The binder covered a largely helical surface of an Asp23/Gls24 family envelope stress response protein from Chloroflexota. Nonpolar side chains from neighboring helices formed the middle of this surface, with charged residues and a loop around its edge.

Target sequence: MSTYSGTPGKTTIAVDVLLTVARLTTLGVAGVTRMGHGSANRVKGFIRKHNVDEGVEIEVQDDIVYADLFVVLDKDANVRQVGSTIQQEVSRAILDIVGMQVGWINVHVEDIDYTSGD

Starting binder, a 69-residue minibinder: MSNEELHDELKELLEKLLEIVGEEKAFRGLERIADKVIENLKGSSPKVKELMSKYIREEMKKIEEKRKQ

All structures and binding outcomes came from predictions of the interface, and none was measured. Each variant was built on and compared with the baseline, the best design up to that point.

## Variant 1: L13I/L17P

L13I/L17P was predicted to weaken binding greatly. In the binder's first helix, L13 had rested on target T20 and V21, and L17 on target V17 and I97. The variant could not be placed reliably on the target. Proline disrupts helical hydrogen bonding and isoleucine branches close to the backbone, so either could have disturbed this nonpolar face.

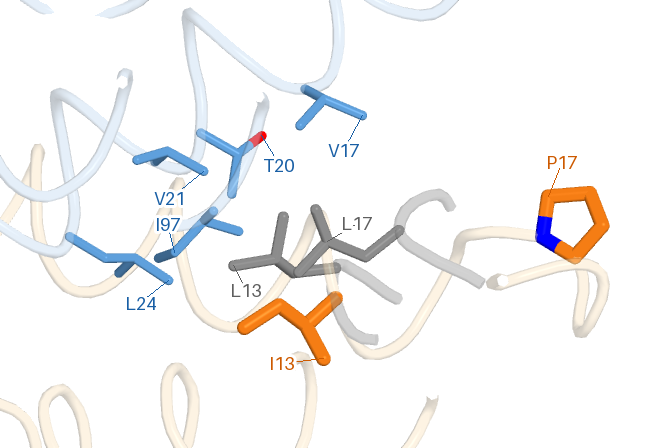
L13I/L17P laid onto the baseline pose near target V17, T20, V21 and I97, with old side chains gray, new ones orange and target residues blue. Only one of the repeated predictions is pictured each time, with dashes for its possible hydrogen bonds; a bond that most other predictions lack is treated as absent in the text.

## Variant 2: M1W/K36N

With M1W/K36N, predicted affinity decreased. At the binder's N-terminus, tryptophan packed against target L24 and L27, which methionine had only grazed. In the second helix, N36 kept the contact that lysine had made with target G28. These contacts did not explain the decline, although asparagine's lower helix propensity may have contributed.

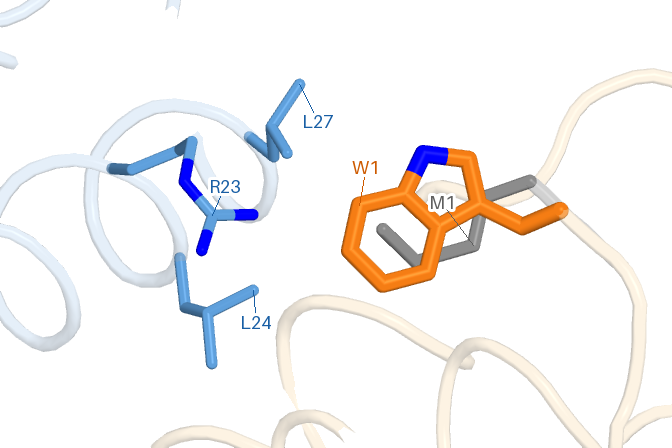
M1W beside target R23, L24 and L27.

## Variant 3: L17N/R32I

L17N/R32I was predicted to be strongly deleterious, and no dependable pose emerged. Binder L17 had covered target V17 and I97, while R32, in the second helix, had formed a salt bridge with target E89. Putting a polar amide on that nonpolar patch was a likely cost, but the simultaneous loss of the charge prevented a firm assignment.

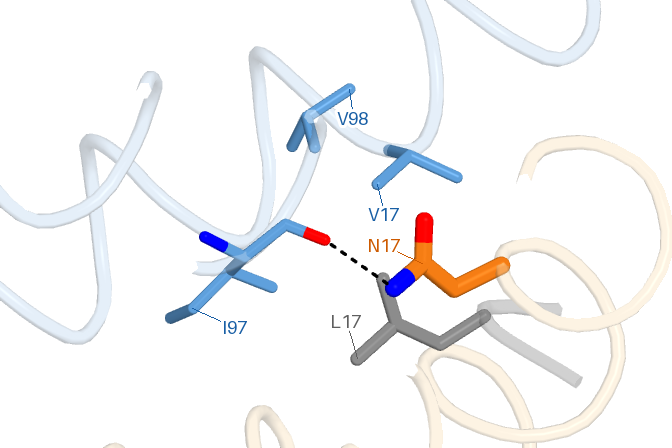
L17N with target V17, I97 and V98.

## Variant 4: L10F/N40M

Predicted affinity fell sharply for L10F/N40M, whose placement was uncertain. Binder L10, in the first helix, had only brushed target L24. N40, in the second, had hydrogen-bonded to the backbone of target L27, V29 and V32, where a helix runs into a loop. Methionine lacks the amide for these bonds, a plausible cause, though the bulkier phenylalanine may also have interfered.

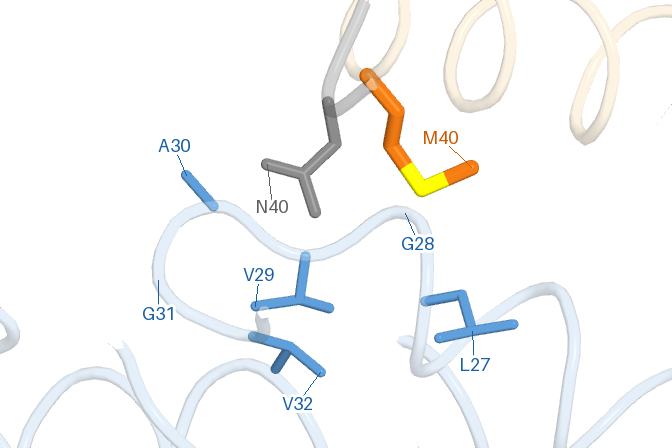
N40M laid onto the baseline pose beside target L27 through V32.

## Variant 5: I33V/K36Q

I33V/K36Q was predicted to destabilize the complex. From the binder's second helix, I33 had reached target V21, L24 and I97, whereas the shorter valine reached only L24. Q36 made just glancing contact with target G28 and E89, and binder R32 switched its salt bridge from target E89 to D96. Thinner packing in the center of the interface probably contributed.

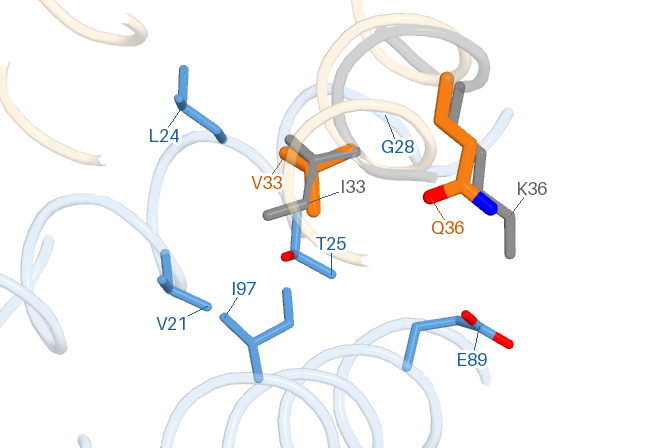
I33V/K36Q with target V21, L24, G28, E89 and I97.

## Variant 6: K25R/R32A

K25R/R32A was predicted to be neutral and was not kept. In the binder's second helix, R25 packed against target D96 and I97 and hydrogen-bonded to the D96 backbone, where lysine had made little contact. A32 gave up both the salt bridge with target E89 and a close approach to the like-charged target R92. The gains may have offset the losses, or R32 may have contributed little overall.

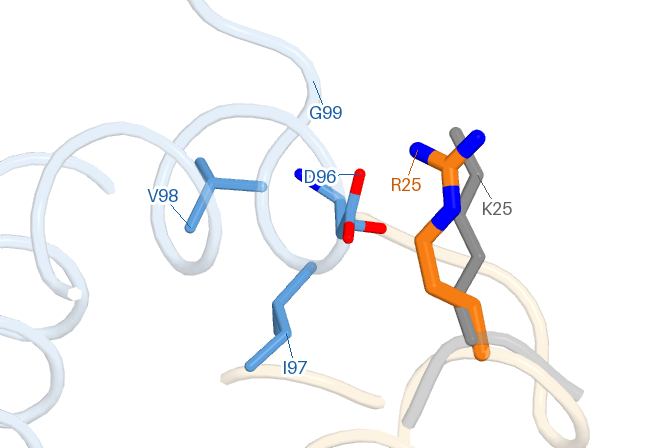
K25R near target D96, I97 and V98.

## Variant 7: L10I/L13M

L10I/L13M was predicted to destabilize the complex severely. Binder I10 had no persistent contact, and M13 lay on target L24 instead of T20 and V21. The binder shifted, gaining contacts with target I97 and G28 through its second helix, but L17 left target V17 and I97, and E9 lost its salt bridge with target R23. The original leucines appeared better shaped to seat the first helix.

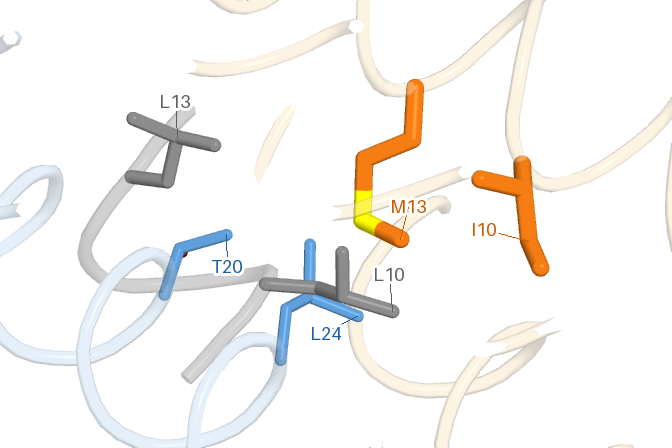
L10I/L13M near target T20 and L24, with the old binder laid onto the new pose.

## Variant 8: K16R/V37A

K16R/V37A was predicted to strengthen binding and became the baseline. In the binder's first helix, R16 formed a salt bridge with target D16, which lysine had scarcely reached. In the second, A37 largely gave up valine's contact with target L24. Binder L10 now packed on target L24 and M1 on target L27, while L17 lost target V17. The charge pair, closer seating allowed by the small alanine, or both could have been responsible.

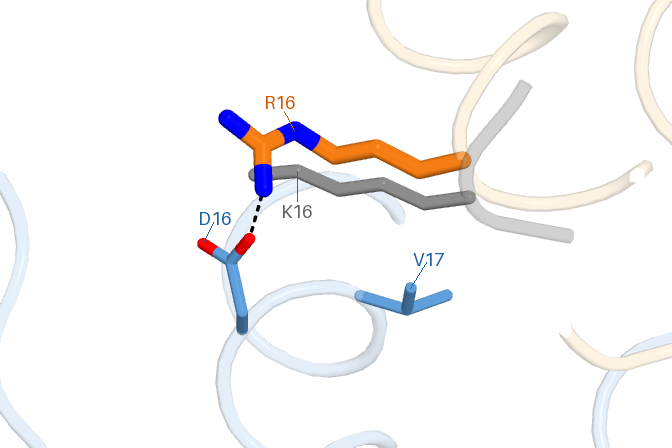
K16R with target D16 and V17.

## Variant 9: K42R/S53M

Predicted affinity increased with K42R/S53M, and both mutations were carried forward. In a binder loop, K42 had packed on target T33, whereas arginine only skimmed target G31, V32, T33 and D74. Position 53, in the third helix, made no lasting target contact with either residue. The contacts offered no clear reason for the gain.

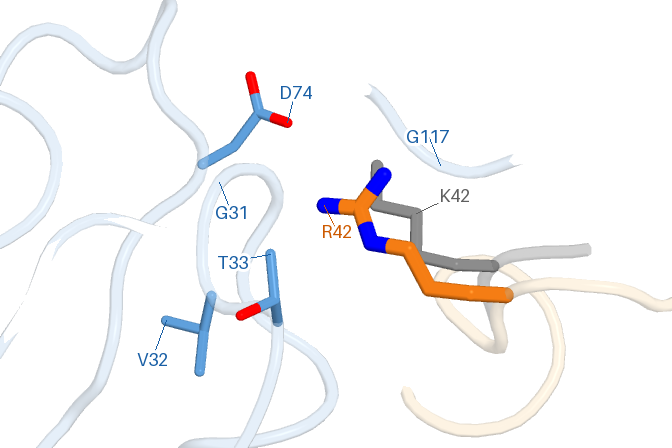
K42R near target G31, V32, T33 and D74.

## Variant 10: R16K/R42P

R16K/R42P left predicted affinity essentially unchanged, so the baseline stood. Binder K16 kept both the salt bridge with target D16 and the packing on target V17 that arginine had by then acquired, and binder L17 regained target V17. P42 had no consistent target contact. Either positive residue therefore seemed adequate at position 16, and the arginine at 42 seemed dispensable.

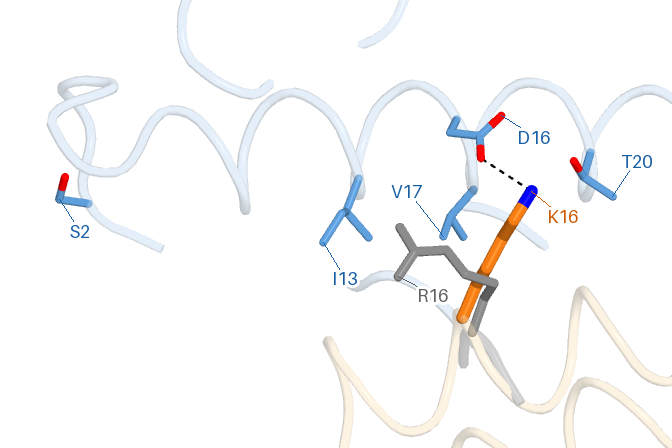
R16K with target I13, D16, V17 and T20.

## Variant 11: E19T/R32Y

E19T/R32Y was predicted to weaken binding markedly. Binder Y32 hydrogen-bonded to target E89 and R92 in place of the salt bridge. In the first helix, T19 grazed target I13, where glutamate had made no contact, and target V17 passed from binder R16 to L17. Since R32A had been tolerated alongside K25R, charge loss alone was an incomplete explanation; tyrosine's bulk or threonine's poor helix propensity may have mattered.

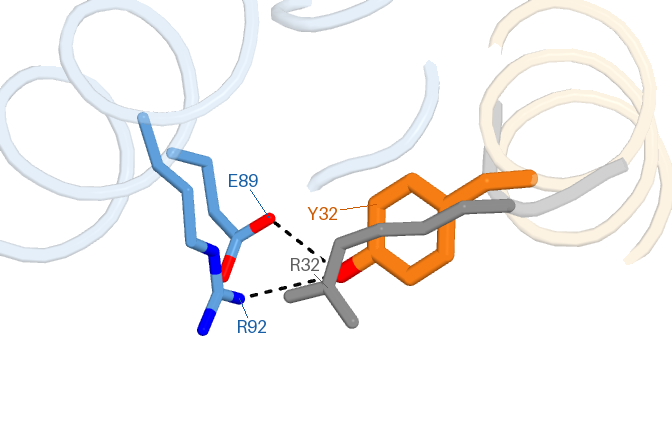
R32Y with target E89 and R92.

## Variant 12: E9M/G29K

A large decrease in predicted affinity followed E9M/G29K, and the model found no reliable binding position. Binder E9, in the first helix, had paired with target R23 and packed on target L24. G29, in the second, had lain just within reach of target I97. Methionine removed the charge pair, and lysine may have crowded a spot where the helices came close.

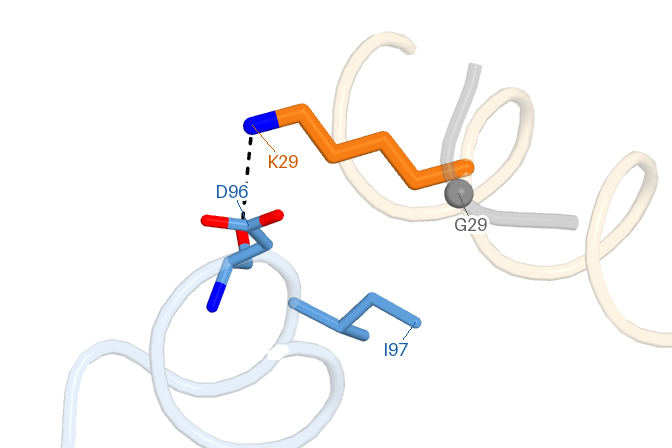
G29K near target D96 and I97.

## Variant 13: R32Y/N40W

R32Y/N40W was predicted to be highly deleterious. The resulting pose was too uncertain to show what replaced binder R32's salt bridge with target E89 or N40's bonds to the target backbone. Tryptophan's rigid ring was unlikely to reproduce the geometry of a small amide, but R32Y had also accompanied a large decline in variant 11.

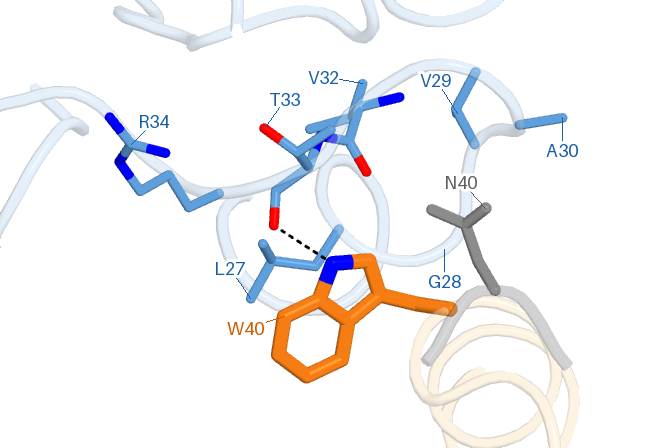
N40W beside target L27, G28, V29, A30 and V32.

## Variant 14: R16N/K25Y

For R16N/K25Y, the prediction was a strongly destabilized complex, with no well-defined pose. Asparagine, short and uncharged, could not preserve the salt bridge from binder position 16 to target D16, unlike lysine in variant 10. Tyrosine added a ring where binder K25 had lightly touched target D96 and I97, and may have added to the cost.

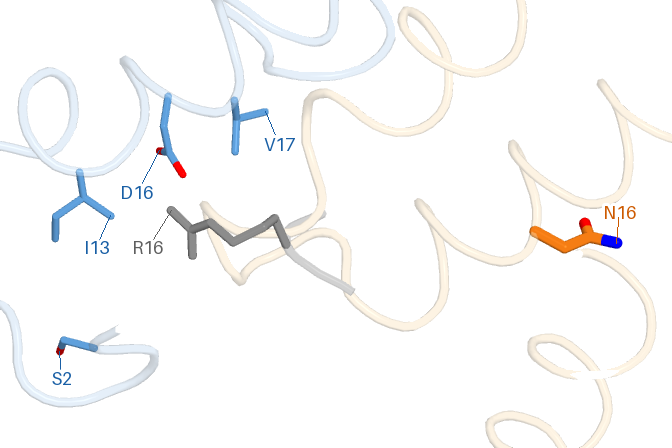
R16N laid onto the baseline pose near target I13, D16 and V17.

## Variant 15: G29T/N40G

G29T/N40G lowered predicted affinity substantially. Binder G40 lost the hydrogen bonds to the target backbone and the packing on target G28. T29 packed against target I97, but binder I33 lost that same residue, and R32 moved from target E89 to D96. The result suggested that the new contact could not compensate for the missing amide and the displaced isoleucine.

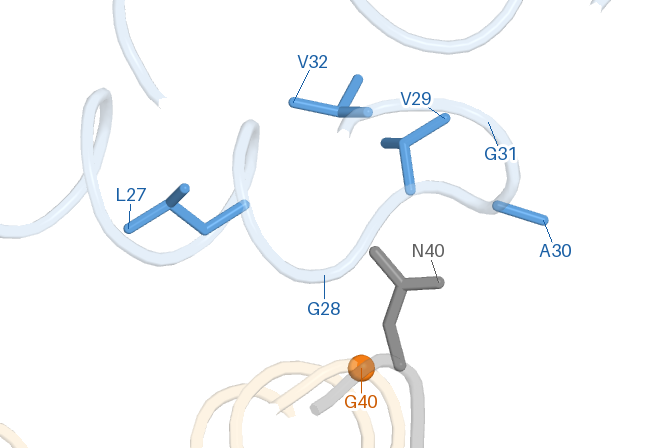
N40G beside target L27 through V32.

## Variant 16: E9A/V21I

E9A/V21I was predicted to weaken binding considerably. Binder A9 lost contact with target R23 and L24. In the loop after the first helix, I21 packed on target V17, whereas valine had brushed target I97 and V98. The pose shifted: binder A26 replaced L17 against target I97, and R32 parted from target E89. As in variant 12, the decline was consistent with E9 helping to position the binder, though the second mutation remained a possible cause.

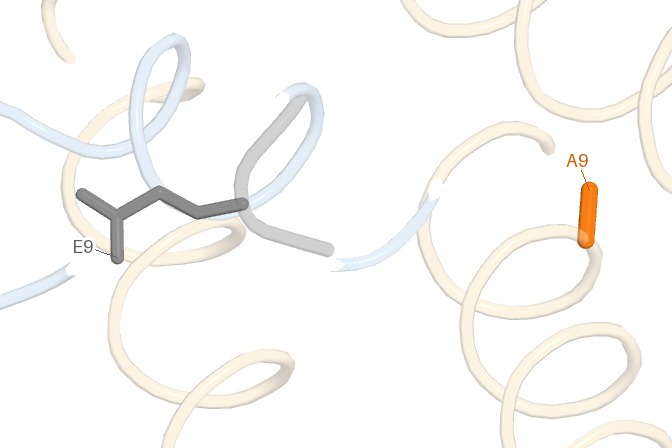
E9A with the old binder laid onto the new pose and no target residue close enough to be drawn.

## Variant 17: M1R/L13V

M1R/L13V was predicted to be very deleterious and yielded no trustworthy pose. Arginine placed a charged side chain where binder M1 had packed on target L27. Valine shortened the side chain with which binder L13 had reached target T20 and V21. Together with the isoleucine and methionine variants, this suggested a preference for leucine's shape at position 13.

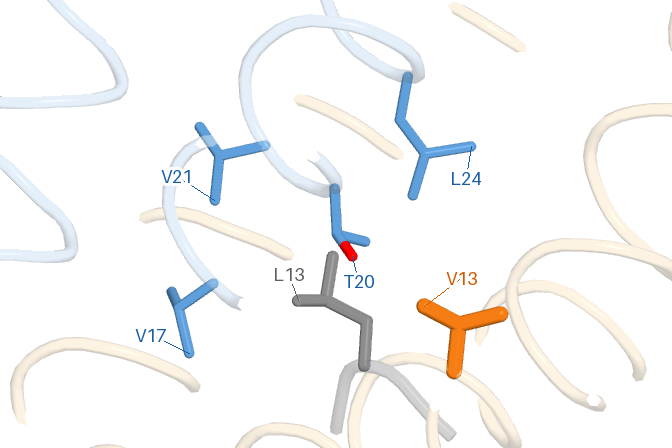
L13V with target V17, T20, V21 and L24.

## Variant 18: H7L/L14Y

H7L/L14Y was predicted to be beneficial and was adopted as the baseline. Neither position, both in the binder's first helix, made sustained contact with the target before or after mutation. An effect on the binder's own packing was possible, but the interface contacts did not account for the improvement.

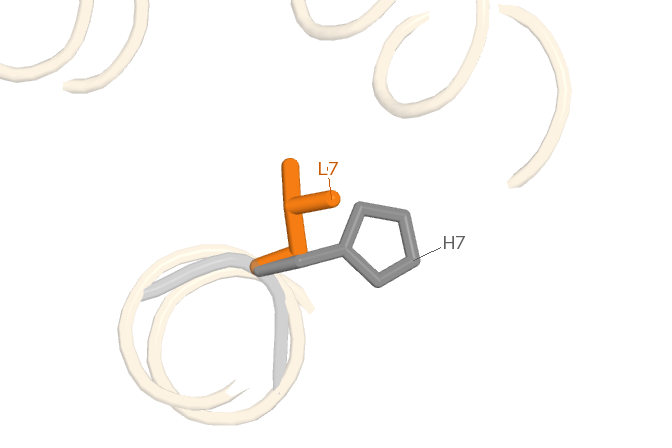
H7L, with no target residue near enough to be drawn.

## Variant 19: R16I/N40M

With R16I/N40M, predicted affinity decreased steeply. Binder I16 still packed on target V17 but lost the salt bridge with target D16 and a hydrogen bond that R16 had come to make with the target I13 backbone. M40 likewise kept target G28 but lost the backbone hydrogen bonds. Elsewhere, binder K36 and R42 lost their packing, while L13 gained target V17 and R32 gained target D96. Nonpolar contact appeared to be a poor substitute for the polar interactions.

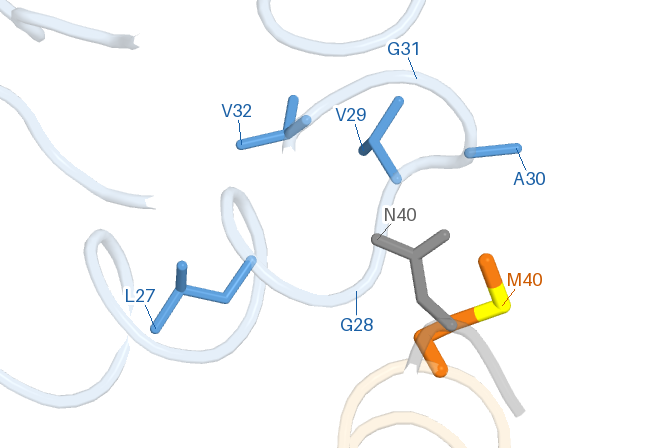
N40M beside target L27 through V32.

## The resulting design

The best design was variant 18, which carried H7L/L14Y/K16R/V37A/K42R/S53M. Its modelled interface was confident, and its predicted binding was far stronger than that of the starting binder.

Final sequence: MSNEELLDELKELYERLLEIVGEEKAFRGLERIADKAIENLRGSSPKVKELMMKYIREEMKKIEEKRKQ

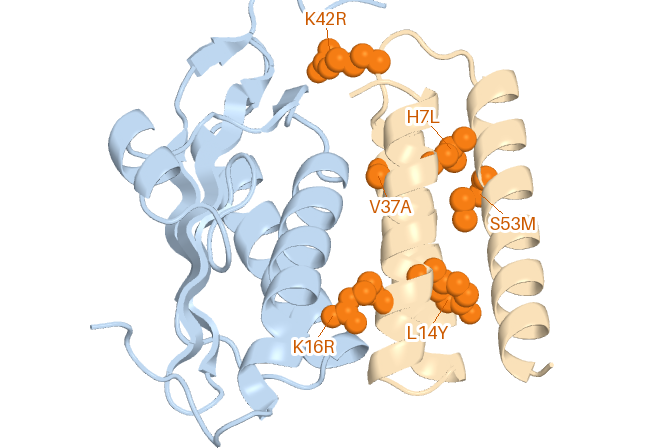
The final complex, with the target pale blue, the binder pale orange and side chains that differ from the start shown as orange spheres.

Because mutations came in pairs, the preferences of single positions remained inferences. The predictions favored a closely fitted aliphatic center: binder L13 on target T20 and V21, L17 on target I97, and I33 on target L24 and I97. Binder I20 covered target I13 and V17 but was never varied.

Around this center, they favored an acidic residue at binder position 9 facing target R23, arginine or lysine at 16 facing target D16, and asparagine at 40 bonding to the backbone of target L27, V29 and V32. Binder R32 paired with target E89, but alanine was tolerated there alongside K25R, as was proline at 42 alongside R16K. Small residues at 29 and 37 suited the best model, and some gains came from positions away from the interface.

The predictions argued against reshaping or shortening the central side chains, putting proline or a polar residue at 17, placing tyrosine at 32 or enlarging G29. They also disfavored trading the polar side chains at 9, 16 and 40 for nonpolar ones, even where packing contact remained.